The target was a DUF4352 domain-containing protein from Paludibaculum, possibly represented here by a single domain. The site lay along exposed beta strand and an adjoining loop.

Target sequence: MKWWLLAFITLASLFLCAAQDQRKQKGALLNVVECKAVRHEDSILLDAKLRNDGEDTIKNVVLTIYFVGPGKKVVATRKTDIDATDIEPGGEAEISLETPFPARTIALRFETRTRMERWIDLKNDGPFPIE

Starting binder, a 64-residue minibinder: GIEYEMEEYPEEKKFVVKISKKYKFKSSREIKEFVREQIGRPLSFPRFVIIPKKDYILVTVYYN

Structure prediction before any mutation:
Amino acid sequence: MKWWLLAFITLASLFLCAAQDQRKQKGALLNVVECKAVRHEDSILLDAKLRNDGEDTIKNVVLTIYFVGPGKKVVATRKTDIDATDIEPGGEAEISLETPFPARTIALRFETRTRMERWIDLKNDGPFPIE
Amino acid sequence: GIEYEMEEYPEEKKFVVKISKKYKFKSSREIKEFVREQIGRPLSFPRFVIIPKKDYILVTVYYN
Repeated sequence: MKWWLLAFITLASLFLCAAQDQRKQKGALLNVVECKAVRHEDSILLDAKLRNDGEDTIKNVVLTIYFVGPGKKVVATRKTDIDATDIEPGGEAEISLETPFPARTIALRFETRTRMERWIDLKNDGPFPIE
Repeated sequence: GIEYEMEEYPEEKKFVVKISKKYKFKSSREIKEFVREQIGRPLSFPRFVIIPKKDYILVTVYYN
């Protein structure tokens, strides 16, 4: 058995885990507390409310909207800024927008990160059916 | 009426509106309607971001 190969694989795995941790926004937790997505003709009217359930003020939030089709396939993606404005702990931000309806979309799923591409943990991220 | 401040940033295609909390809005729809009235013109595919602060409601409206 080539023991040095096993040691290398283990060490590389540890480095990958550490790199993943550095890309996460520490202390940040958002919660989708309300979401209403309604199809109107060839568009989706989206109203979503996010609450900062973390301990730190969150800045520069980017919301990614995944348009999910049958079989849980992502058929389209849209990124939108929730502005550079601070969301204090316990604070809320409401987003209201209209976006084109991607073919075969049946639900929405969300993801949040900072503008610096650090992941923000998100509770209740979907899927939310389009009504 | 309702006390507010509004500034347009045309290069960024947005309005920033700060609304006094003295008036109690019944819903975010009422807030959006108020802001649309103050802008005074139809906007192309507007996106509203509403963030209540301690002393005011911050509303950012992006348009195309």

All structures were computed, and every effect on binding was a judgment from a predicted interface, never a measurement.

At the start, the binder's third strand paired with the target through backbone hydrogen bonds, from Phe48 to target Ser96 and from Ile50 to target Glu94. The binder's first helix reached target Asp47, Glu94 and Ser96, while its third and fourth strands met the target loop from Asp81 to Ile87. Each variant carried mutations in the binder and was compared with the reference, the best design up to that point.

Phenylalanine in place of Lys32, on the first helix, was predicted to destabilize the complex. The lysine had formed a salt bridge with target Asp47 and a hydrogen bond with target Ser96. The ring kept only the packing against that serine, although binder Arg29 took over the salt bridge. A rigid, nonpolar group may have been a poor match for this polar patch.

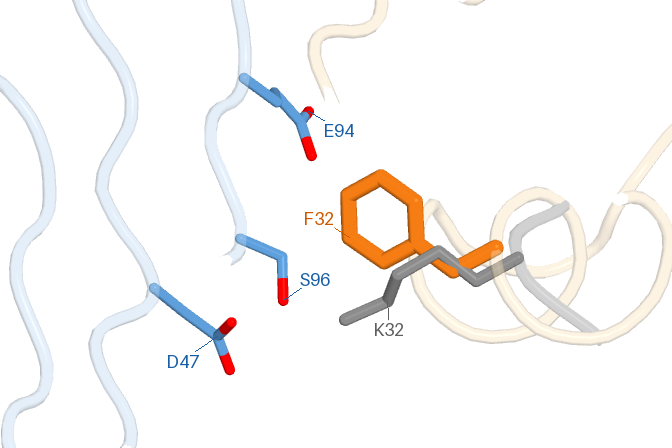
Phenylalanine in place of Lys32 near target Asp47, Glu94 and Ser96, with the old side chain gray, the new one orange and target residues blue. Throughout, dashed lines are the polar contacts of just the one model drawn; the description keeps to bonds found in a majority of the models.

Isoleucine in place of Thr60, on the fourth strand, was predicted to be harmless. The threonine's hydrogen bond to target Asp83 gave way to a glancing contact. Binder Lys14 gained a salt bridge to the same aspartate, which may have made up the difference.

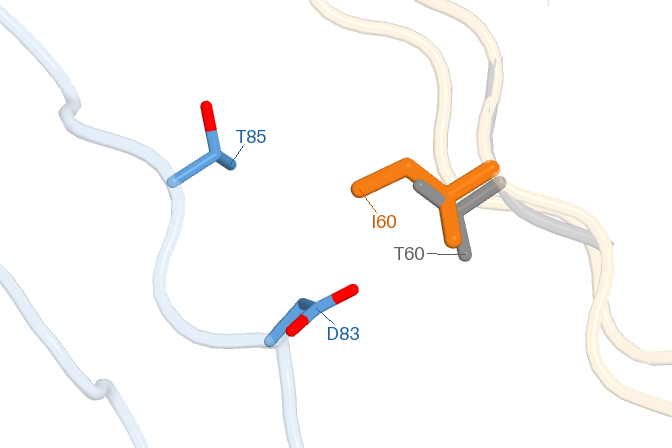
Isoleucine in place of Thr60, with target Asp83 and Thr85.

A variant with leucine in place of Phe45 and histidine in place of Arg47 underperformed in silico. Loop position 45 only grazed target Glu98 with either side chain. On the third strand, histidine kept the arginine's hydrogen bond to target Thr80 and packing on Leu97, but lost the packing on target Thr80 and Ile95 and the bond to the Asp81 backbone. Shorter reach might have mattered, but neither mutation was tested alone.

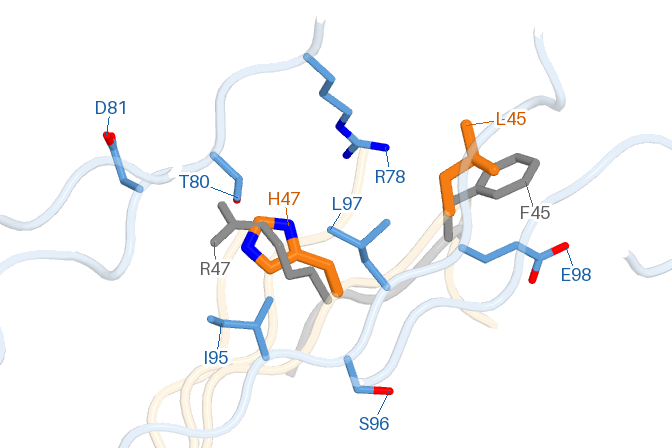
Leucine in place of Phe45 and histidine in place of Arg47, with target Thr80, Asp81, Ile95, Leu97 and Glu98.

Histidine in place of Val49, on the third strand, was expected to hurt badly. The valine had packed against target Ile82, between the binder residues that paired with the target's backbone. The variant could not be placed on the target with confidence, suggesting that a larger, polar ring did not fit there.

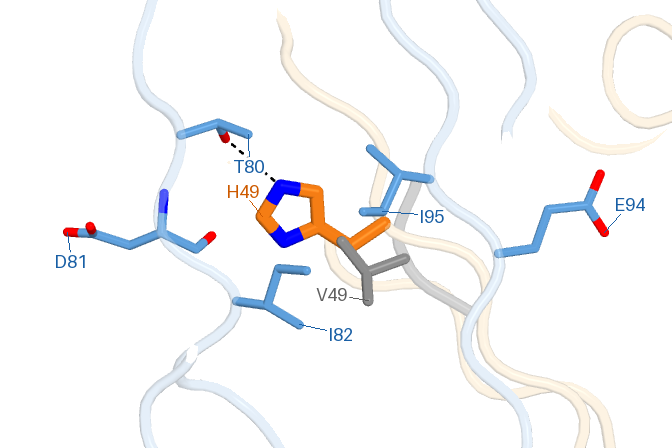
Histidine in place of Val49, with target Ile82, Glu94 and Ile95.

Alanine in place of Ile51, together with tyrosine in place of Leu58, performed about like the reference in silico. Both strand residues had rested on target Thr85. Alanine kept that contact but lost target Ala93, and tyrosine only brushed the threonine. Binder Lys53 gained a salt bridge to target Glu88 and binder Thr60 settled against target Ala84, possibly offsetting the losses.

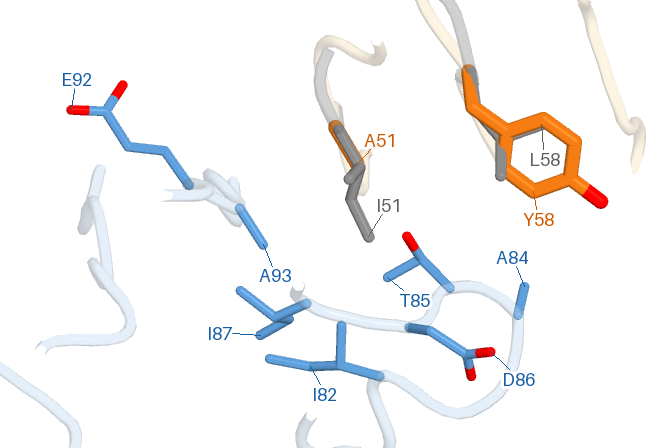
Alanine in place of Ile51 and tyrosine in place of Leu58, with target Ala84, Thr85 and Ala93.

Asparagine in place of Lys32 and glutamine in place of Phe48 were together predicted to be harmful. The short asparagine lost the lysine's polar bonds and scarcely reached target Ser96. Glutamine preserved the backbone bond to that serine, while binder Arg47 slipped off target Ile95. Thinner contact around the serine was a plausible cause, though either mutation could have been responsible.

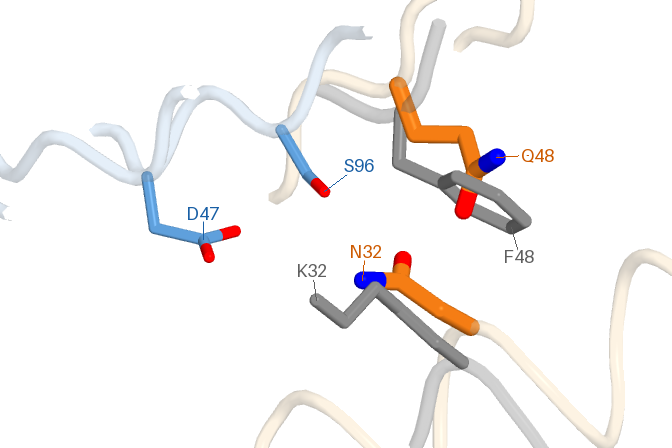
Asparagine in place of Lys32 and glutamine in place of Phe48, with target Asp47 and Ser96.

Tyrosine in place of Phe45 was expected to make little difference. It packed against target Glu98, which the phenylalanine had only skimmed, but closer contact from this loop apparently added little.

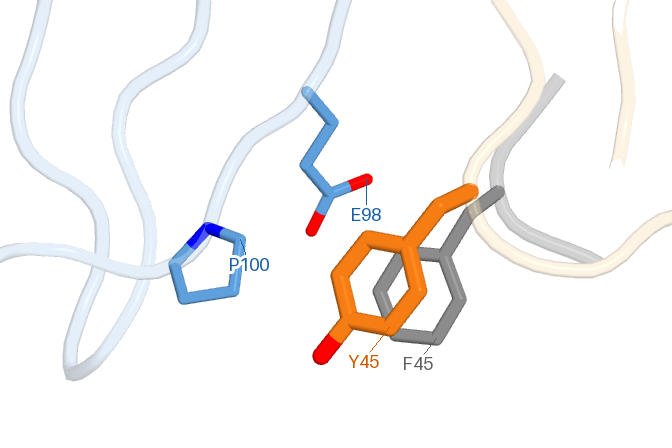
Tyrosine in place of Phe45, with target Glu98 and Pro100.

Glutamine in place of Arg47 was predicted to be neutral. It kept the hydrogen bond to target Thr80 and the packing on Thr80 and Leu97, while losing target Ile95 and the Asp81 backbone. It also removed a positive charge from beside target Arg78, so relief from repulsion may have balanced the lost contacts.

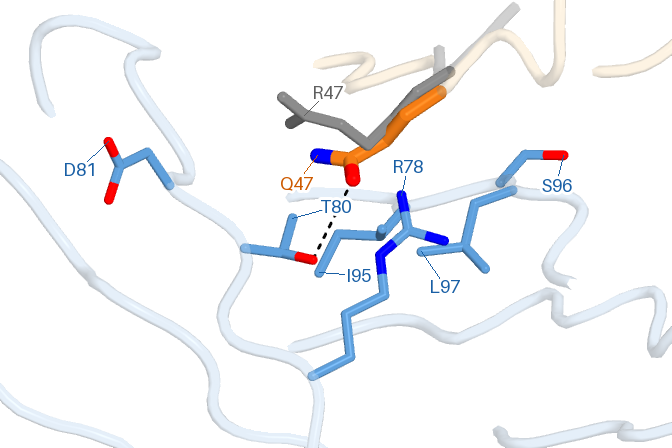
Glutamine in place of Arg47, with target Arg78, Thr80, Asp81, Ile95 and Leu97.

Methionine in place of Phe48 left the predicted stability about the same. The hydrogen bond to target Ser96 persisted, as suited a bond made by the backbone and not the side chain.

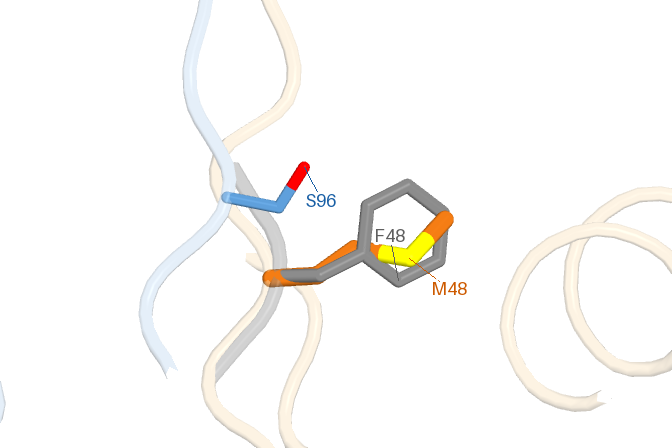
Methionine in place of Phe48, with target Ser96.

Arginine in place of both Lys32 and Val49 was predicted to destabilize the complex severely. No reliable bound arrangement emerged, so the new contacts could not be read. The earlier histidine result cast suspicion on position 49, where a long, charged side chain replaced the valine against target Ile82, but this variant did not separate the mutations.

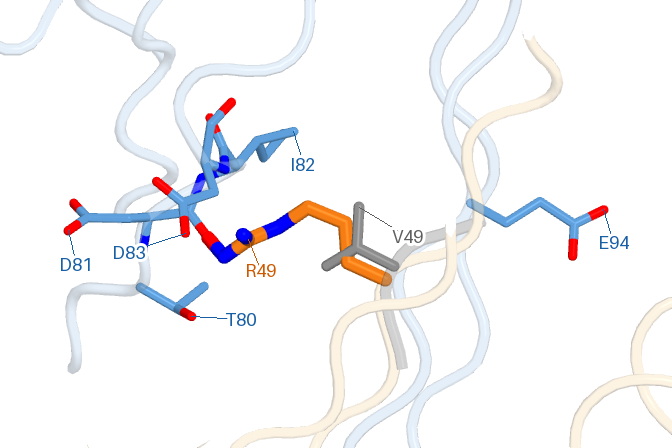
Arginine in place of Val49, with target Asp81, Ile82, Asp83 and Glu94.

Threonine in place of Ile51 was expected to hurt. The isoleucine's packing on target Thr85 and Ala93 dwindled to faint contacts with target Asp86, Glu92 and Ala93. Since the smaller alanine had been tolerated, albeit alongside another mutation, the hydroxyl or the lost Thr85 contact seemed a likelier cause than size.

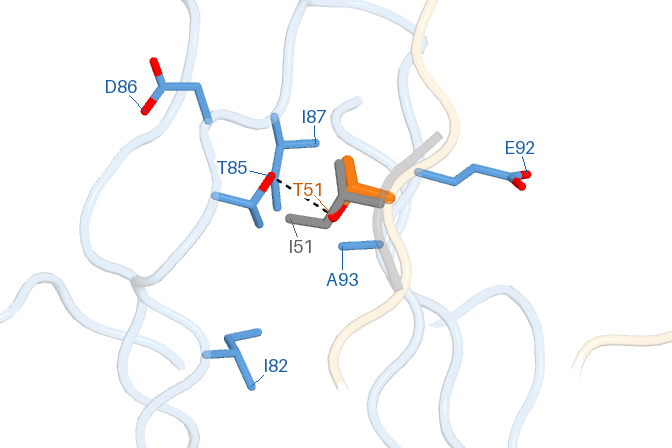
Threonine in place of Ile51, with target Thr85, Asp86, Glu92 and Ala93.

A variant with arginine in place of Ser28 and asparagine in place of Phe45 underperformed by a wide margin in silico. On the helix, the serine's hydrogen bond to target Glu94 became packing and salt bridges with target Asp47 and Glu94. However, binder Lys32 lost its own bridge to Asp47, and binder Arg47 lost target Ile95 and the Asp81 backbone. Position 45 still only grazed target Glu98. The arginine may have disturbed its neighbors, though an effect of asparagine on the binder's loop could not be excluded.

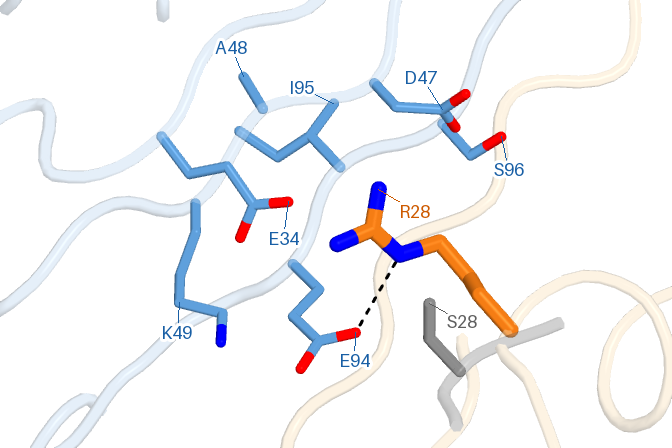
Arginine in place of Ser28, with target Asp47, Glu94 and Ser96.

Tryptophan in place of Phe48 was predicted to stabilize the complex. It kept the backbone bond to target Ser96 and also packed against that residue, which phenylalanine, methionine and glutamine had not done. The broad ring probably covered the strand pairing better, even though binder Arg47 lost contact with target Ile95. This variant became the reference.

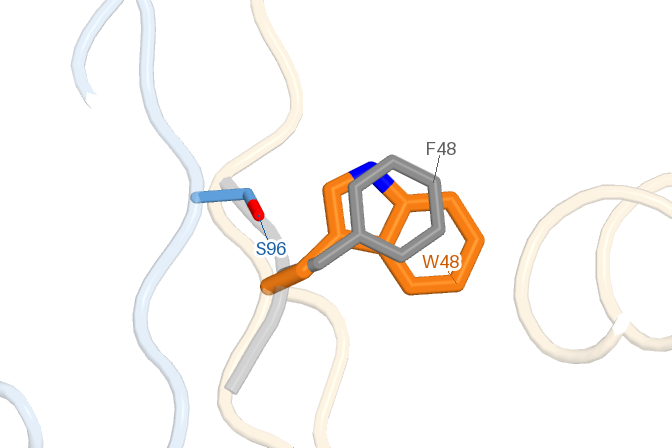
Tryptophan in place of Phe48, with target Ser96.

Leucine in place of Tyr62, on the fourth strand, outperformed the new reference in silico. The tyrosine's hydrogen bond to target Asp83 was exchanged for packing on target Ile82, and binder Val49 gained contact with target Ala84. Binder Arg47 lost its hydrogen bonds to target Thr80 and Asp81. Closer nonpolar packing on the loop appeared to be worth more than those bonds, and the leucine was carried forward with Trp48.

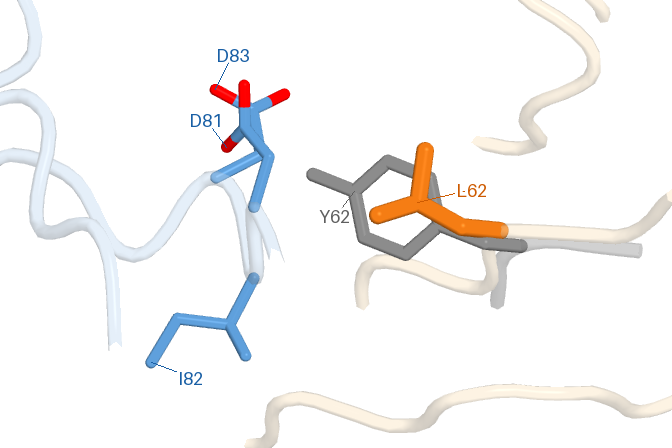
Leucine in place of Tyr62, with target Asp81, Ile82 and Asp83.

Leucine in place of Val49 was predicted to be very harmful. It touched target Ile82 and Ala84 just as valine had, but binder Leu62 lost its packing on Ile82. Histidine, arginine and leucine were all larger than valine and lacked its strand-favoring beta branch, so the position probably demanded a particular shape as well as nonpolar character.

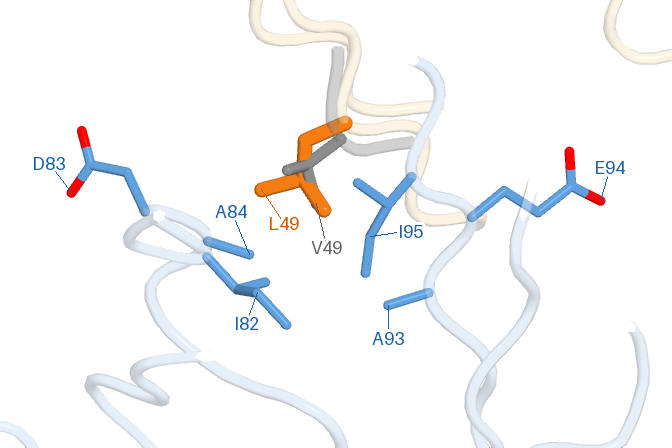
Leucine in place of Val49, with target Ile82, Asp83 and Ala84.

Arginine in place of Lys32, combined with glutamate in place of Pro42, was expected to help. The arginine packed on target Ser96 without the lysine's hydrogen bond or its salt bridge to target Asp47, so neither was essential. Loop position 42 made no lasting target contact before or after, and binder Leu62 gained packing on target Asp83. These contacts did not clearly explain the gain, and neither mutation could be credited alone. Both entered the reference.

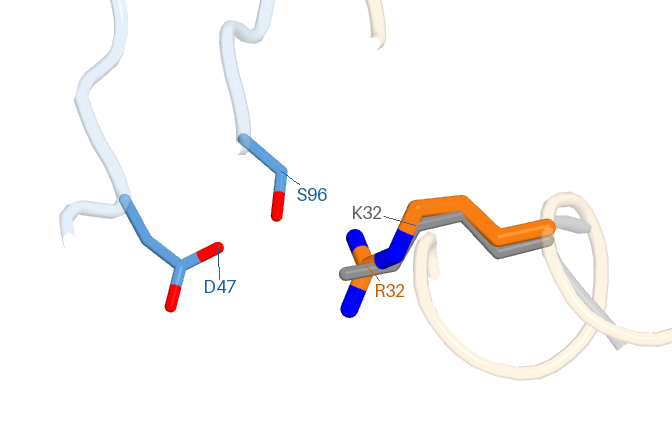
Arginine in place of Lys32, with target Asp47 and Ser96.

Leucine in place of Arg47 with methionine in place of Leu62 was predicted to destabilize the complex. The arginine had by then packed only on target Leu97, and leucine added target Arg78 and Thr80. Methionine, however, left target Ile82 and Asp83 for Thr80. Losing that hold on the loop may have outweighed the new contacts, though the two mutations were not separated.

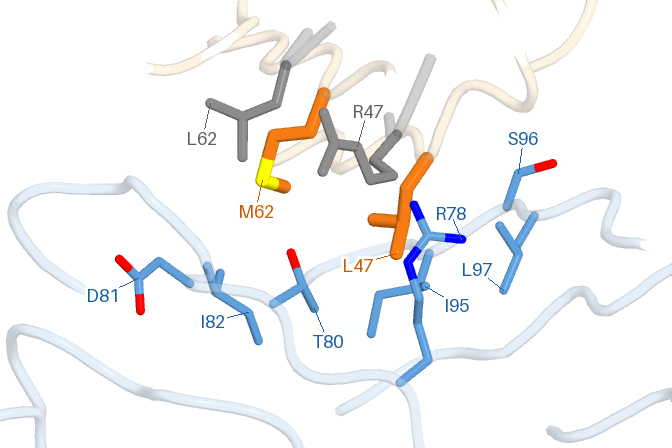
Leucine in place of Arg47 and methionine in place of Leu62, with target Arg78, Thr80, Ile82 and Leu97.

The best design overall carried Arg32, Glu42, Trp48 and Leu62. It far outperformed the starting binder in silico, and its interface was predicted with confidence.

Final sequence: GIEYEMEEYPEEKKFVVKISKKYKFKSSREIREFVREQIGRELSFPRWVIIPKKDYILVTVLYN

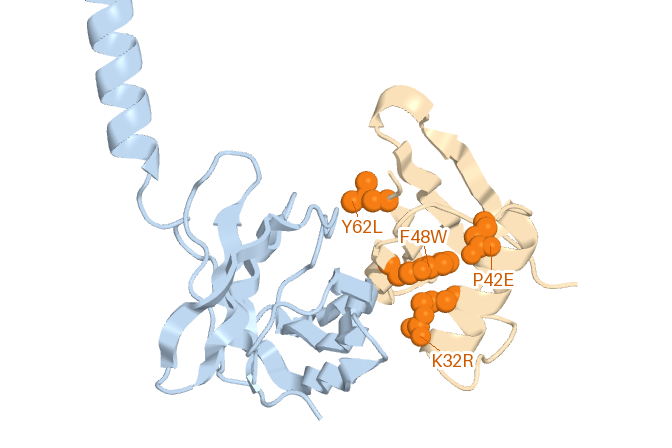
The final complex, with the target pale blue, the binder pale orange and side chains that differ from the start as orange spheres.

For this target, the predictions favored a binder strand paired through positions 48 and 50 with the backbone of target Ser96 and Glu94, with a broad tryptophan at 48 covering the serine. They favored compact nonpolar side chains against target Ile82, namely valine at 49 and leucine at 62, and a nonpolar residue at 51 near target Thr85 and Ala93. On the helix, the best designs kept a small serine at 28 and a long, positive side chain at 32. Single mutations at binder positions 45, 47 and 60 suggested some latitude there. The predictions argued most strongly against enlarging position 49, and also against threonine at 51, phenylalanine at 32 and mutations that pulled position 62 off target Ile82. Added salt bridges did not by themselves improve predicted binding.